# Mutating a nanobody against a Uma2 family endonuclease

Target, a Uma2 family endonuclease from an unclassified Microcoleus: MPYSANLKFRCVRPDSTVDFDRDVKVPNYARSGIQEVWLWDLEENCLEVYRQPTINGYTSIQKFERGQQISPLAFPDFVVSIDLILG

Starting nanobody, numbered sequentially along the chain: QVQLQESGGGLVQPGGSLRLSCSASGSDFILLIMGWYRQALGKQRELVANIGINGRTEYIDSVKGRFTISRDNAKNMVYLQMNSLKPEDTAVYFCNALALSRDPVDLGAGYWGQGTQVTVSS

Predicted starting complex, target first:
Amino acid sequence: MPYSANLKFRCVRPDSTVDFDRDVKVPNYARSGIQEVWLWDLEENCLEVYRQPTINGYTSIQKFERGQQISPLAFPDFVVSIDLILG
Amino acid sequence: QVQLQESGGGLVQPGGSLRLSCSASGSDFILLIMGWYRQALGKQRELVANIGINGRTEYIDSVKGRFTISRDNAKNMVYLQMNSLKPEDTAVYFCNALALSRDPVDLGAGYWGQGTQVTVSS
């Protein structure tokens, strides 16, 4: 069964692309109704998870680090350890 | 779209081994977090093992040291080598994939295979 998930995964570098992803792309995803965005912050080596989109951006922003687990909103059966993503 | 096809299930005696295979077609294989889940009769589906986009692996405690998950990116395959099988390992085994997307027009998606039966019985 296909299921459509509004899940975006972005790799965020510590250089100029960090501000562009957070200041431009993520707000645009929220305005487009993307339900969940995962940003991998390479400098901090953490996963930022954005949820609850509005026209003004996401209202839920959580950071996840090694040793933590997450399930995407649309795929609650998929339990993903942050260690499987982070470098 | 990602399509998953499992194979390698069967009947085996306790202490035996099986190797499950999962072929993935469609999306970029290297952006898949892949895993194996199992569901025994009358029970909920449970995670067995995951393998990340970075190649790291994780296992539930009951299979550590007996099961090994691996991936072959050149063949778009994920494997589960199951050694020292016990009757408690009897279940339908499902391959799954979480596709991560870096492209603004592509959405992330989760996929399940159809399952392959593993039966450990003397």

All structures and binding changes described here were computed, not measured in the laboratory.

1. R56S, in CDR2, left predicted affinity about the same, and the starting design remained the parent. Arg56 had packed against the target's Asp83 but lay near its like-charged Arg66, whereas serine only grazed target Leu84. Relief of repulsion may have offset the lost contact.

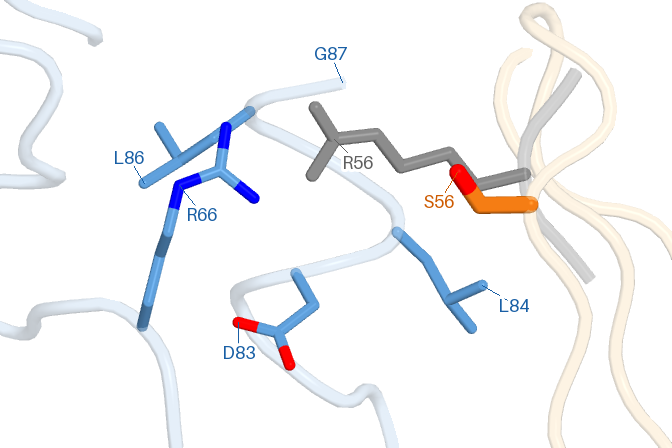
R56S near Arg66, Asp83 and Leu84, with the old side chain gray, the new one orange and target residues blue. The close-ups each come from a single predicted structure, whose polar contacts are dashed; the discussion ignores those that don't recur across predictions.

2. L98H+R102L+G110T, all in CDR3, was predicted to diminish binding and was dropped. Leu98 had rested against the target's Trp38, Pro72 and Phe78, and the Arg102 backbone had hydrogen-bonded to target Arg10. The mutant could not be placed reliably. Polar histidine may have suited that hydrophobic patch poorly, but no mutation was tested alone.

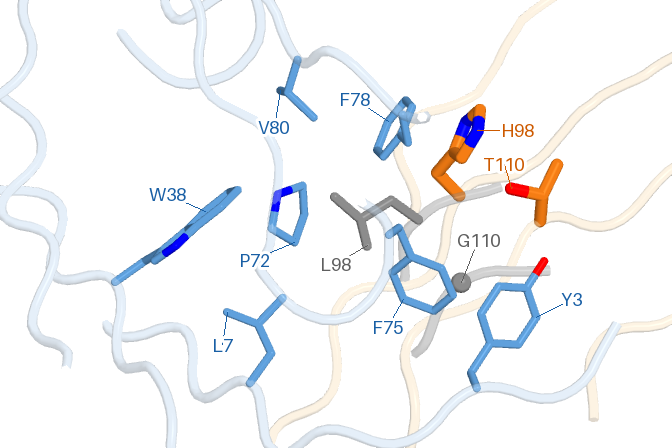
L98H and G110T, with target Trp38, Pro72, Phe75 and Phe78.

3. I33V+A109G+G110V was favored by the calculation and became the parent. In CDR3, Val110 packed against the target's Phe75 and Phe78, which glycine had scarcely reached, while Gly109 made only slight contact. In CDR1, residue 33 moved from target Ile85 to Leu84. Covering the two aromatic rings plausibly helped, although the three contributions could not be separated.

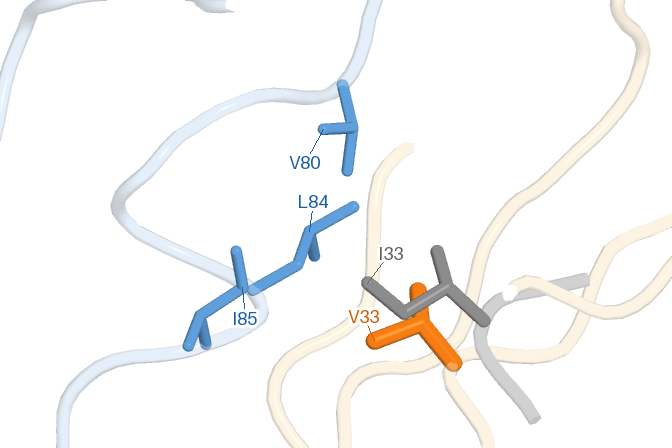
I33V beside target Val80, Leu84 and Ile85.

4. With N96L, in CDR3, predicted affinity held steady, and the parent was kept. Both side chains lay against the target's Phe78. The nanobody shifted, its Leu32 and Val33 gaining contacts as Ile53 lost others, so the extra hydrophobicity brought no evident net benefit.

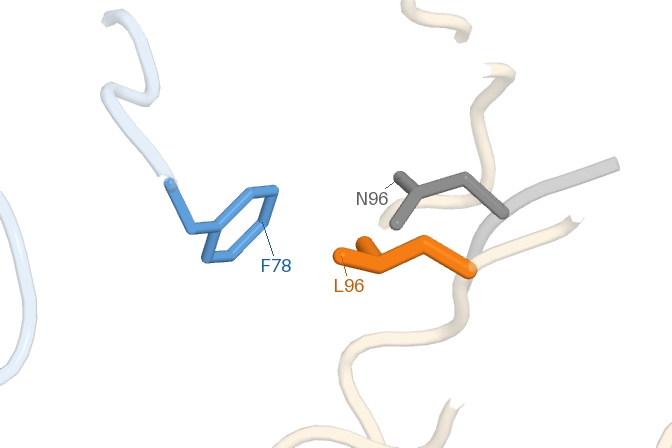
N96L next to target Phe78.

5. V33P+N54V was expected to be a much weaker binder and was discarded. Val33 had contacted the target's Leu84, and Asn54 in CDR2 had hydrogen-bonded to the backbone of target Asp83 and Leu86. Valine's side chain cannot make such bonds, and proline may have distorted CDR1, but no dependable pose emerged to distinguish these explanations.

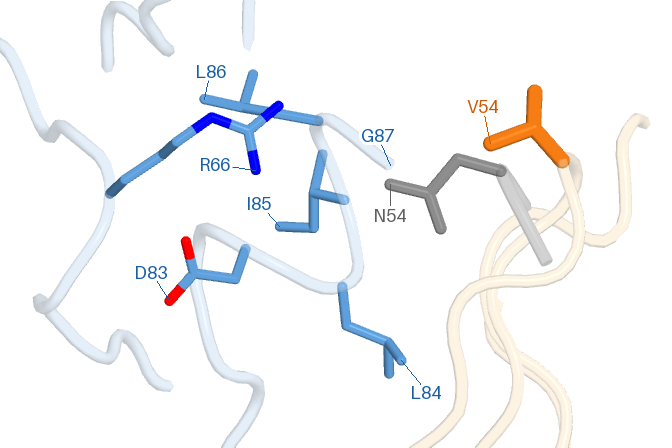
N54V, with target Asp83, Leu84 and Leu86.

6. Predicted affinity rose with L100Y+V105G, in CDR3, and both mutations were carried forward. Leu100 had touched the target's Phe9, Trp38 and Ile85; tyrosine kept Phe9 and reached Cys11 and Trp40, an aromatic surface well suited to a ring. Residue 105 made no lasting contact in either form. The nanobody also shifted, its Tyr37 gaining a hydrogen bond to the target's Val79 backbone, so the benefit could not be assigned to tyrosine alone.

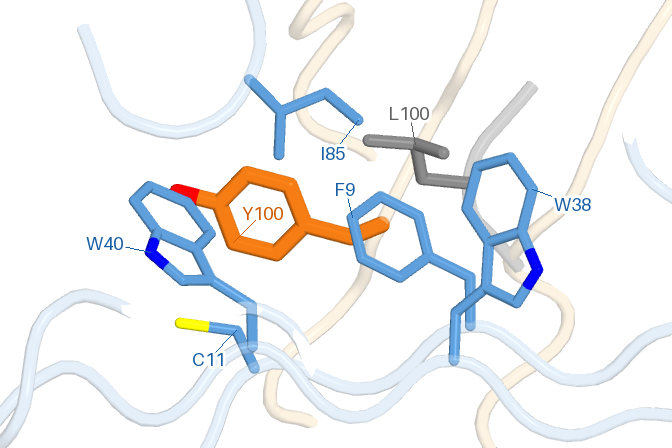
L100Y among target Phe9, Cys11, Trp38, Trp40 and Ile85.

7. The calculation disfavored N50I, in CDR2, and asparagine was retained. Isoleucine packed against the target's Val80 and Leu84 but gave up Asn50's hydrogen bond to the Val79 backbone. The nanobody's Glu58 also lost its bond to the backbone of target Ser81. Hydrophobic contact apparently did not compensate for leaving those polar groups without their partners.

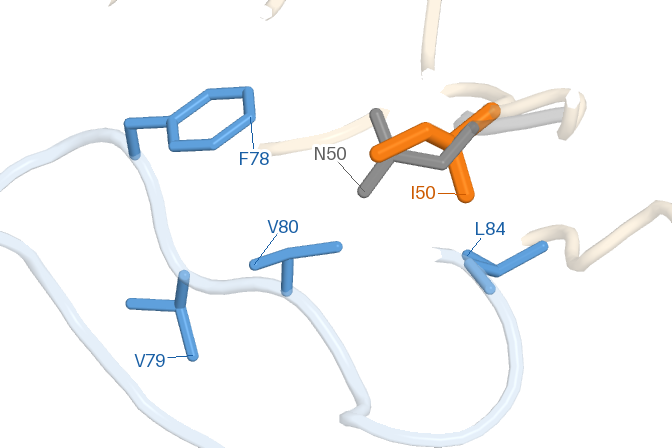
N50I near target Val79, Val80 and Leu84.

8. L107V, in CDR3, made little difference to predicted binding and was not adopted. Leucine had brushed the target's Tyr3, and valine brushed Lys8. Neither hydrophobic side chain seemed to contribute much.

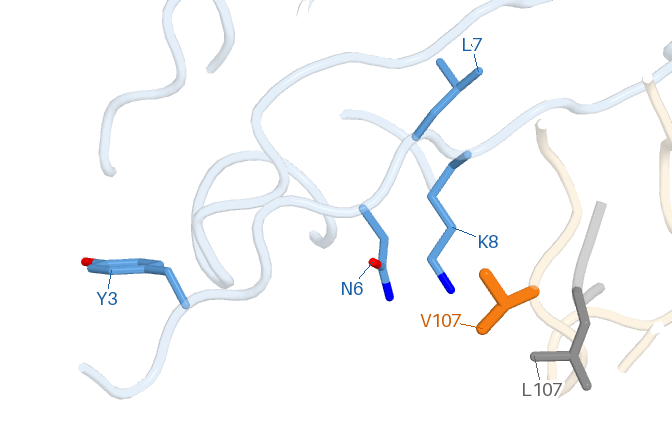
L107V, with target Tyr3 and Lys8.

9. Y100L+D106P, in CDR3, was neutral in the calculation, leaving the parent in place. Leu100 kept the target's Phe9 but exchanged Cys11 and Trp40 for Trp38, and proline lost Asp106's faint contact with target Arg10. The pose shifted, restoring CDR2 contacts with target Leu84 and Ile85 that may have balanced the losses. Tyrosine was thus not indispensable in this setting.

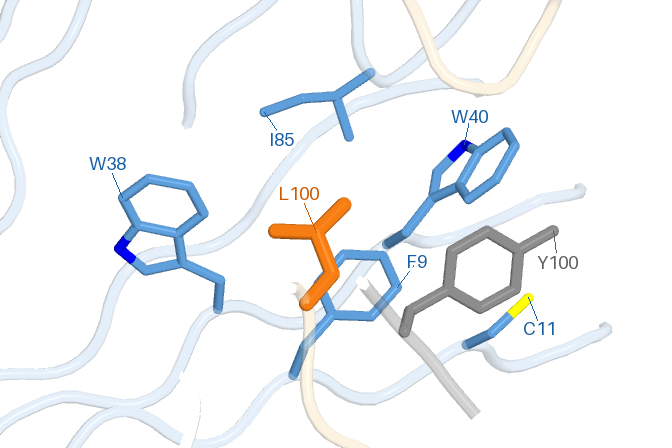
Y100L among target Phe9, Cys11, Trp38 and Trp40.

10. G52S, in CDR2, was expected to bind about as well as the parent and was set aside. Serine sat more closely against the target's Leu84 than glycine had, but the nanobody's Glu58 lost its bond to the target's Ser81 backbone, perhaps cancelling the gain.

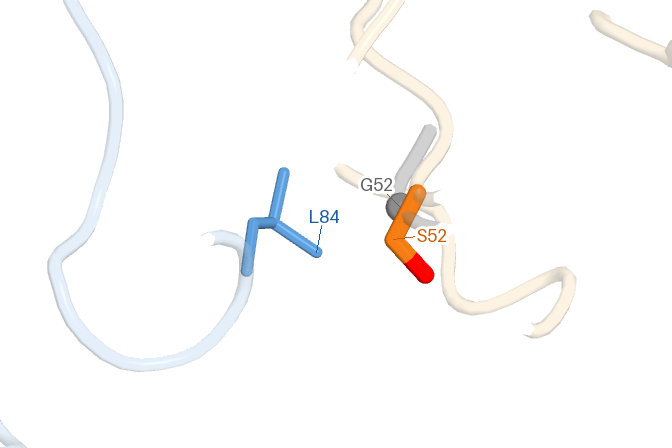
G52S beside target Leu84.

11. L107E was predicted to boost binding and gave the next parent. Where leucine had hardly met the target, glutamate formed a salt bridge with its Lys25, hydrogen-bonded to Tyr29 and packed against Lys8 and Tyr29. Since valine had made no difference here, the gain probably came from matching an acid to this basic, polar patch.

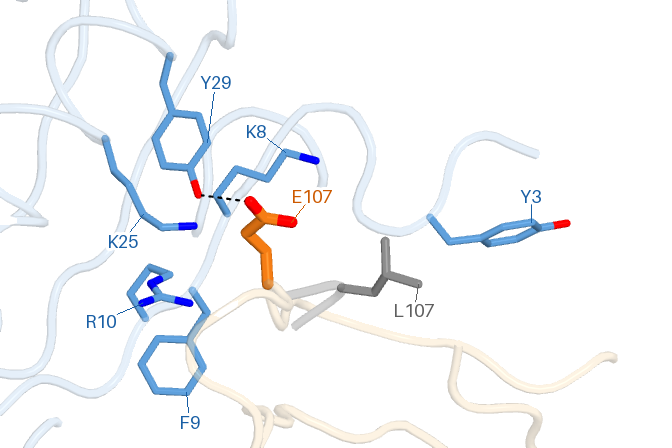
L107E, with target Lys8, Lys25 and Tyr29.

12. Predicted affinity fell sharply with L32P, in CDR1, and the parent stood. Leu32 had spanned the target's Phe9, Trp40 and Ile85, whereas proline reached only Phe9. In this background, the shorter residue seemingly left the hydrophobic patch poorly covered.

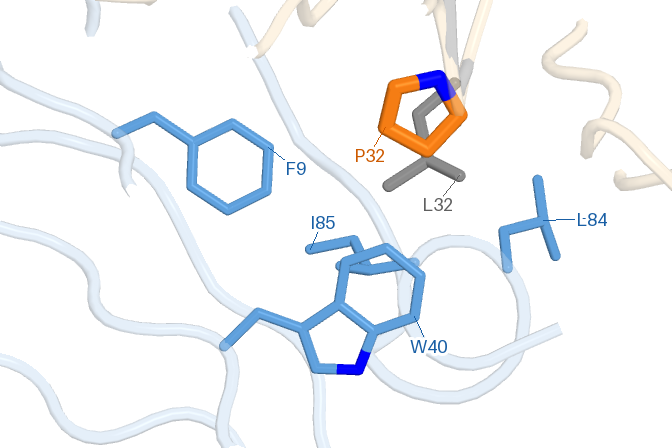
L32P near target Phe9, Trp40 and Ile85.

13. P104G, in CDR3, was expected to be a stronger binder and was adopted. Residue 104 kept its backbone hydrogen bond to the target's Arg10, and neighboring Gly105 added another. The nanobody's Asp106 traded its backbone bond to Arg10 for a salt bridge and gained a backbone bond to target Lys8, although Glu107 lost its bridge to Lys25. Glycine's flexibility probably let the loop settle along the target strand.

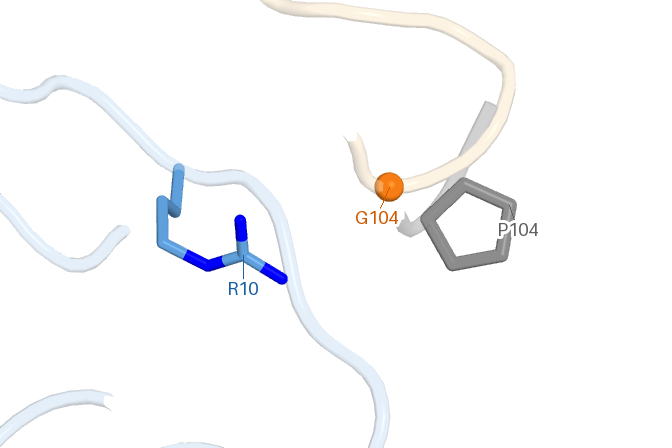
P104G beside target Arg10.

14. Y100L+V110Q was strongly disfavored by the calculation, and neither mutation was kept. Residue 100 lost the target's Cys11 and Trp40, retaining only Phe9. Gln110 still met target Phe75 and Phe78 but lost Leu7. Because Y100L had been tolerated in mutant 9, suspicion fell on the polar amide in a hydrophobic site, though the differing backgrounds left this uncertain.

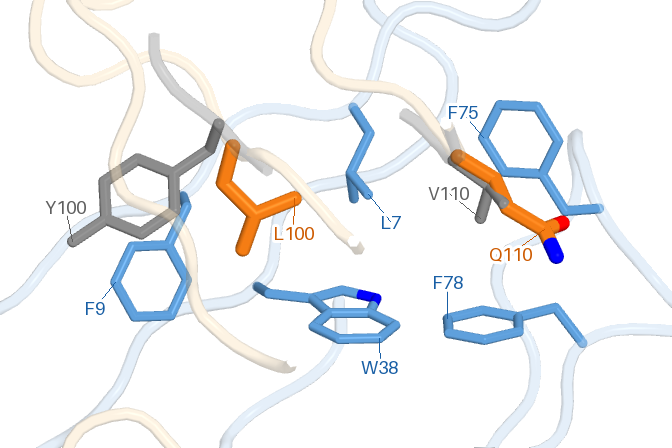
V110Q and Y100L near target Leu7, Phe9, Phe75 and Phe78, with the old binder laid onto the new pose.

15. Predicted binding was essentially unchanged by R56L, so arginine stayed. Leucine preserved contact with the target's Leu84 while removing both a salt bridge to Asp83 and the proximity to like-charged Arg66. As with serine, attraction and repulsion may have been lost in similar measure.

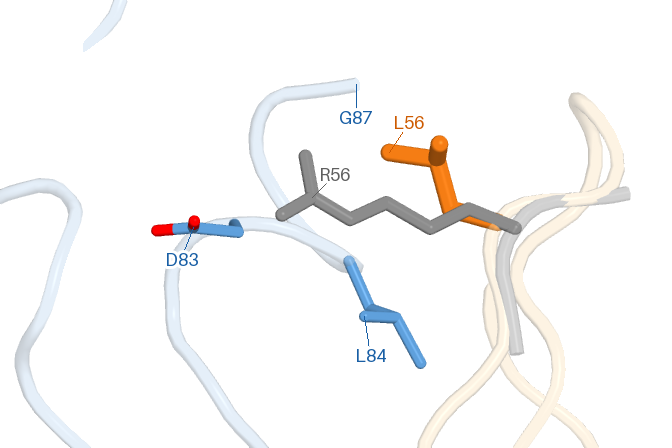
R56L next to target Asp83 and Leu84.

16. G109K, in CDR3, was predicted to diminish binding greatly and was rejected. Glycine had lain lightly against the target's Leu7 and Phe9. Lysine packed on Phe75, while the nanobody's Leu32 lost target Trp40 and Ile85, and its Tyr37 lost Phe78. The long, charged side chain may have disturbed the seating of the whole interface.

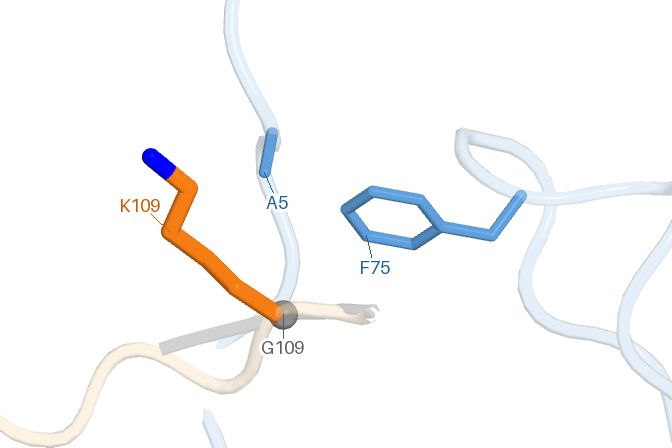
G109K near target Ala5 and Phe75, with the old binder laid onto the new pose.

17. Predicted affinity rose with L32P+R56K, which replaced the parent. Pro32 this time held the target's Trp40 as well as Phe9, and neighboring Val33 took over Ile85. Lys56 kept the salt bridge to target Asp83 without the close approach to Arg66. The nanobody's Tyr111 and Trp112 also gained contacts with target Tyr3 and Pro2. The contrast with mutant 12 could have reflected R56K, the intervening P104G or both.

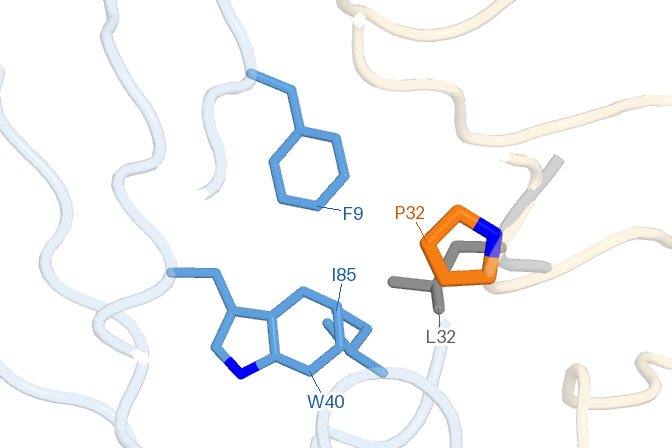
L32P, with target Phe9, Trp40 and Ile85.

Mutant 17 was the best design overall, with a confidently modelled interface and much stronger predicted binding than the starting nanobody. It carried L32P+I33V+R56K+L100Y+P104G+V105G+L107E+A109G+G110V.

Final sequence: QVQLQESGGGLVQPGGSLRLSCSASGSDFILPVMGWYRQALGKQRELVANIGINGKTEYIDSVKGRFTISRDNAKNMVYLQMNSLKPEDTAVYFCNALAYSRDGGDEGGVYWGQGTQVTVSS

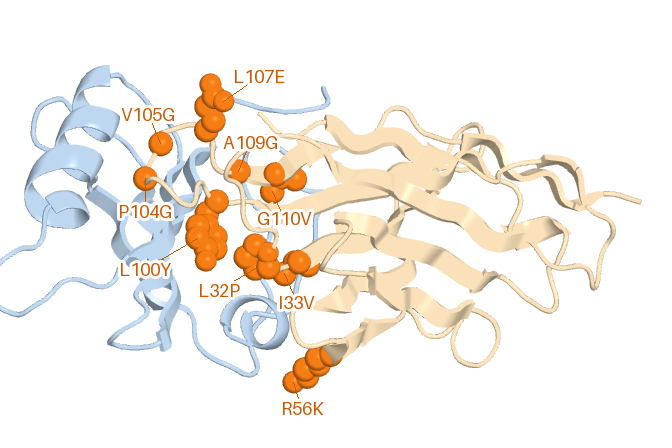
The final complex, with the target pale blue, the nanobody pale orange and side chains that differ from the start as orange spheres.

The predictions favored nonpolar cover over the target's hydrophobic surfaces. Nanobody Pro32, Leu98 and Tyr100 shared the patch around target Phe9, Trp38 and Trp40; Val33 covered Val80, Leu84 and Ile85; and Val110 and Trp112 covered Phe75 and Phe78.

Around these patches, the calculation favored polar partners. Nanobody Tyr37, Asn50 and Glu58 bonded to the backbone of target Val79 and Ser81, while Arg45 and Lys56 paired with target Asp77 and Asp83. A flexible, acidic CDR3 suited the target's strand from Lys8 to Arg10 and the nearby Lys25 and Tyr29, with Asp106 supplying the salt bridges in the final model.

The predictions argued against isoleucine in place of Asn50 and lysine in place of Gly109. Less certainly, since they came with other mutations, they also argued against polar residues at nanobody positions 98 and 110, proline at 33 and valine at 54. Proline at 32 was favored only in a design where the target's Trp40 and Ile85 stayed covered.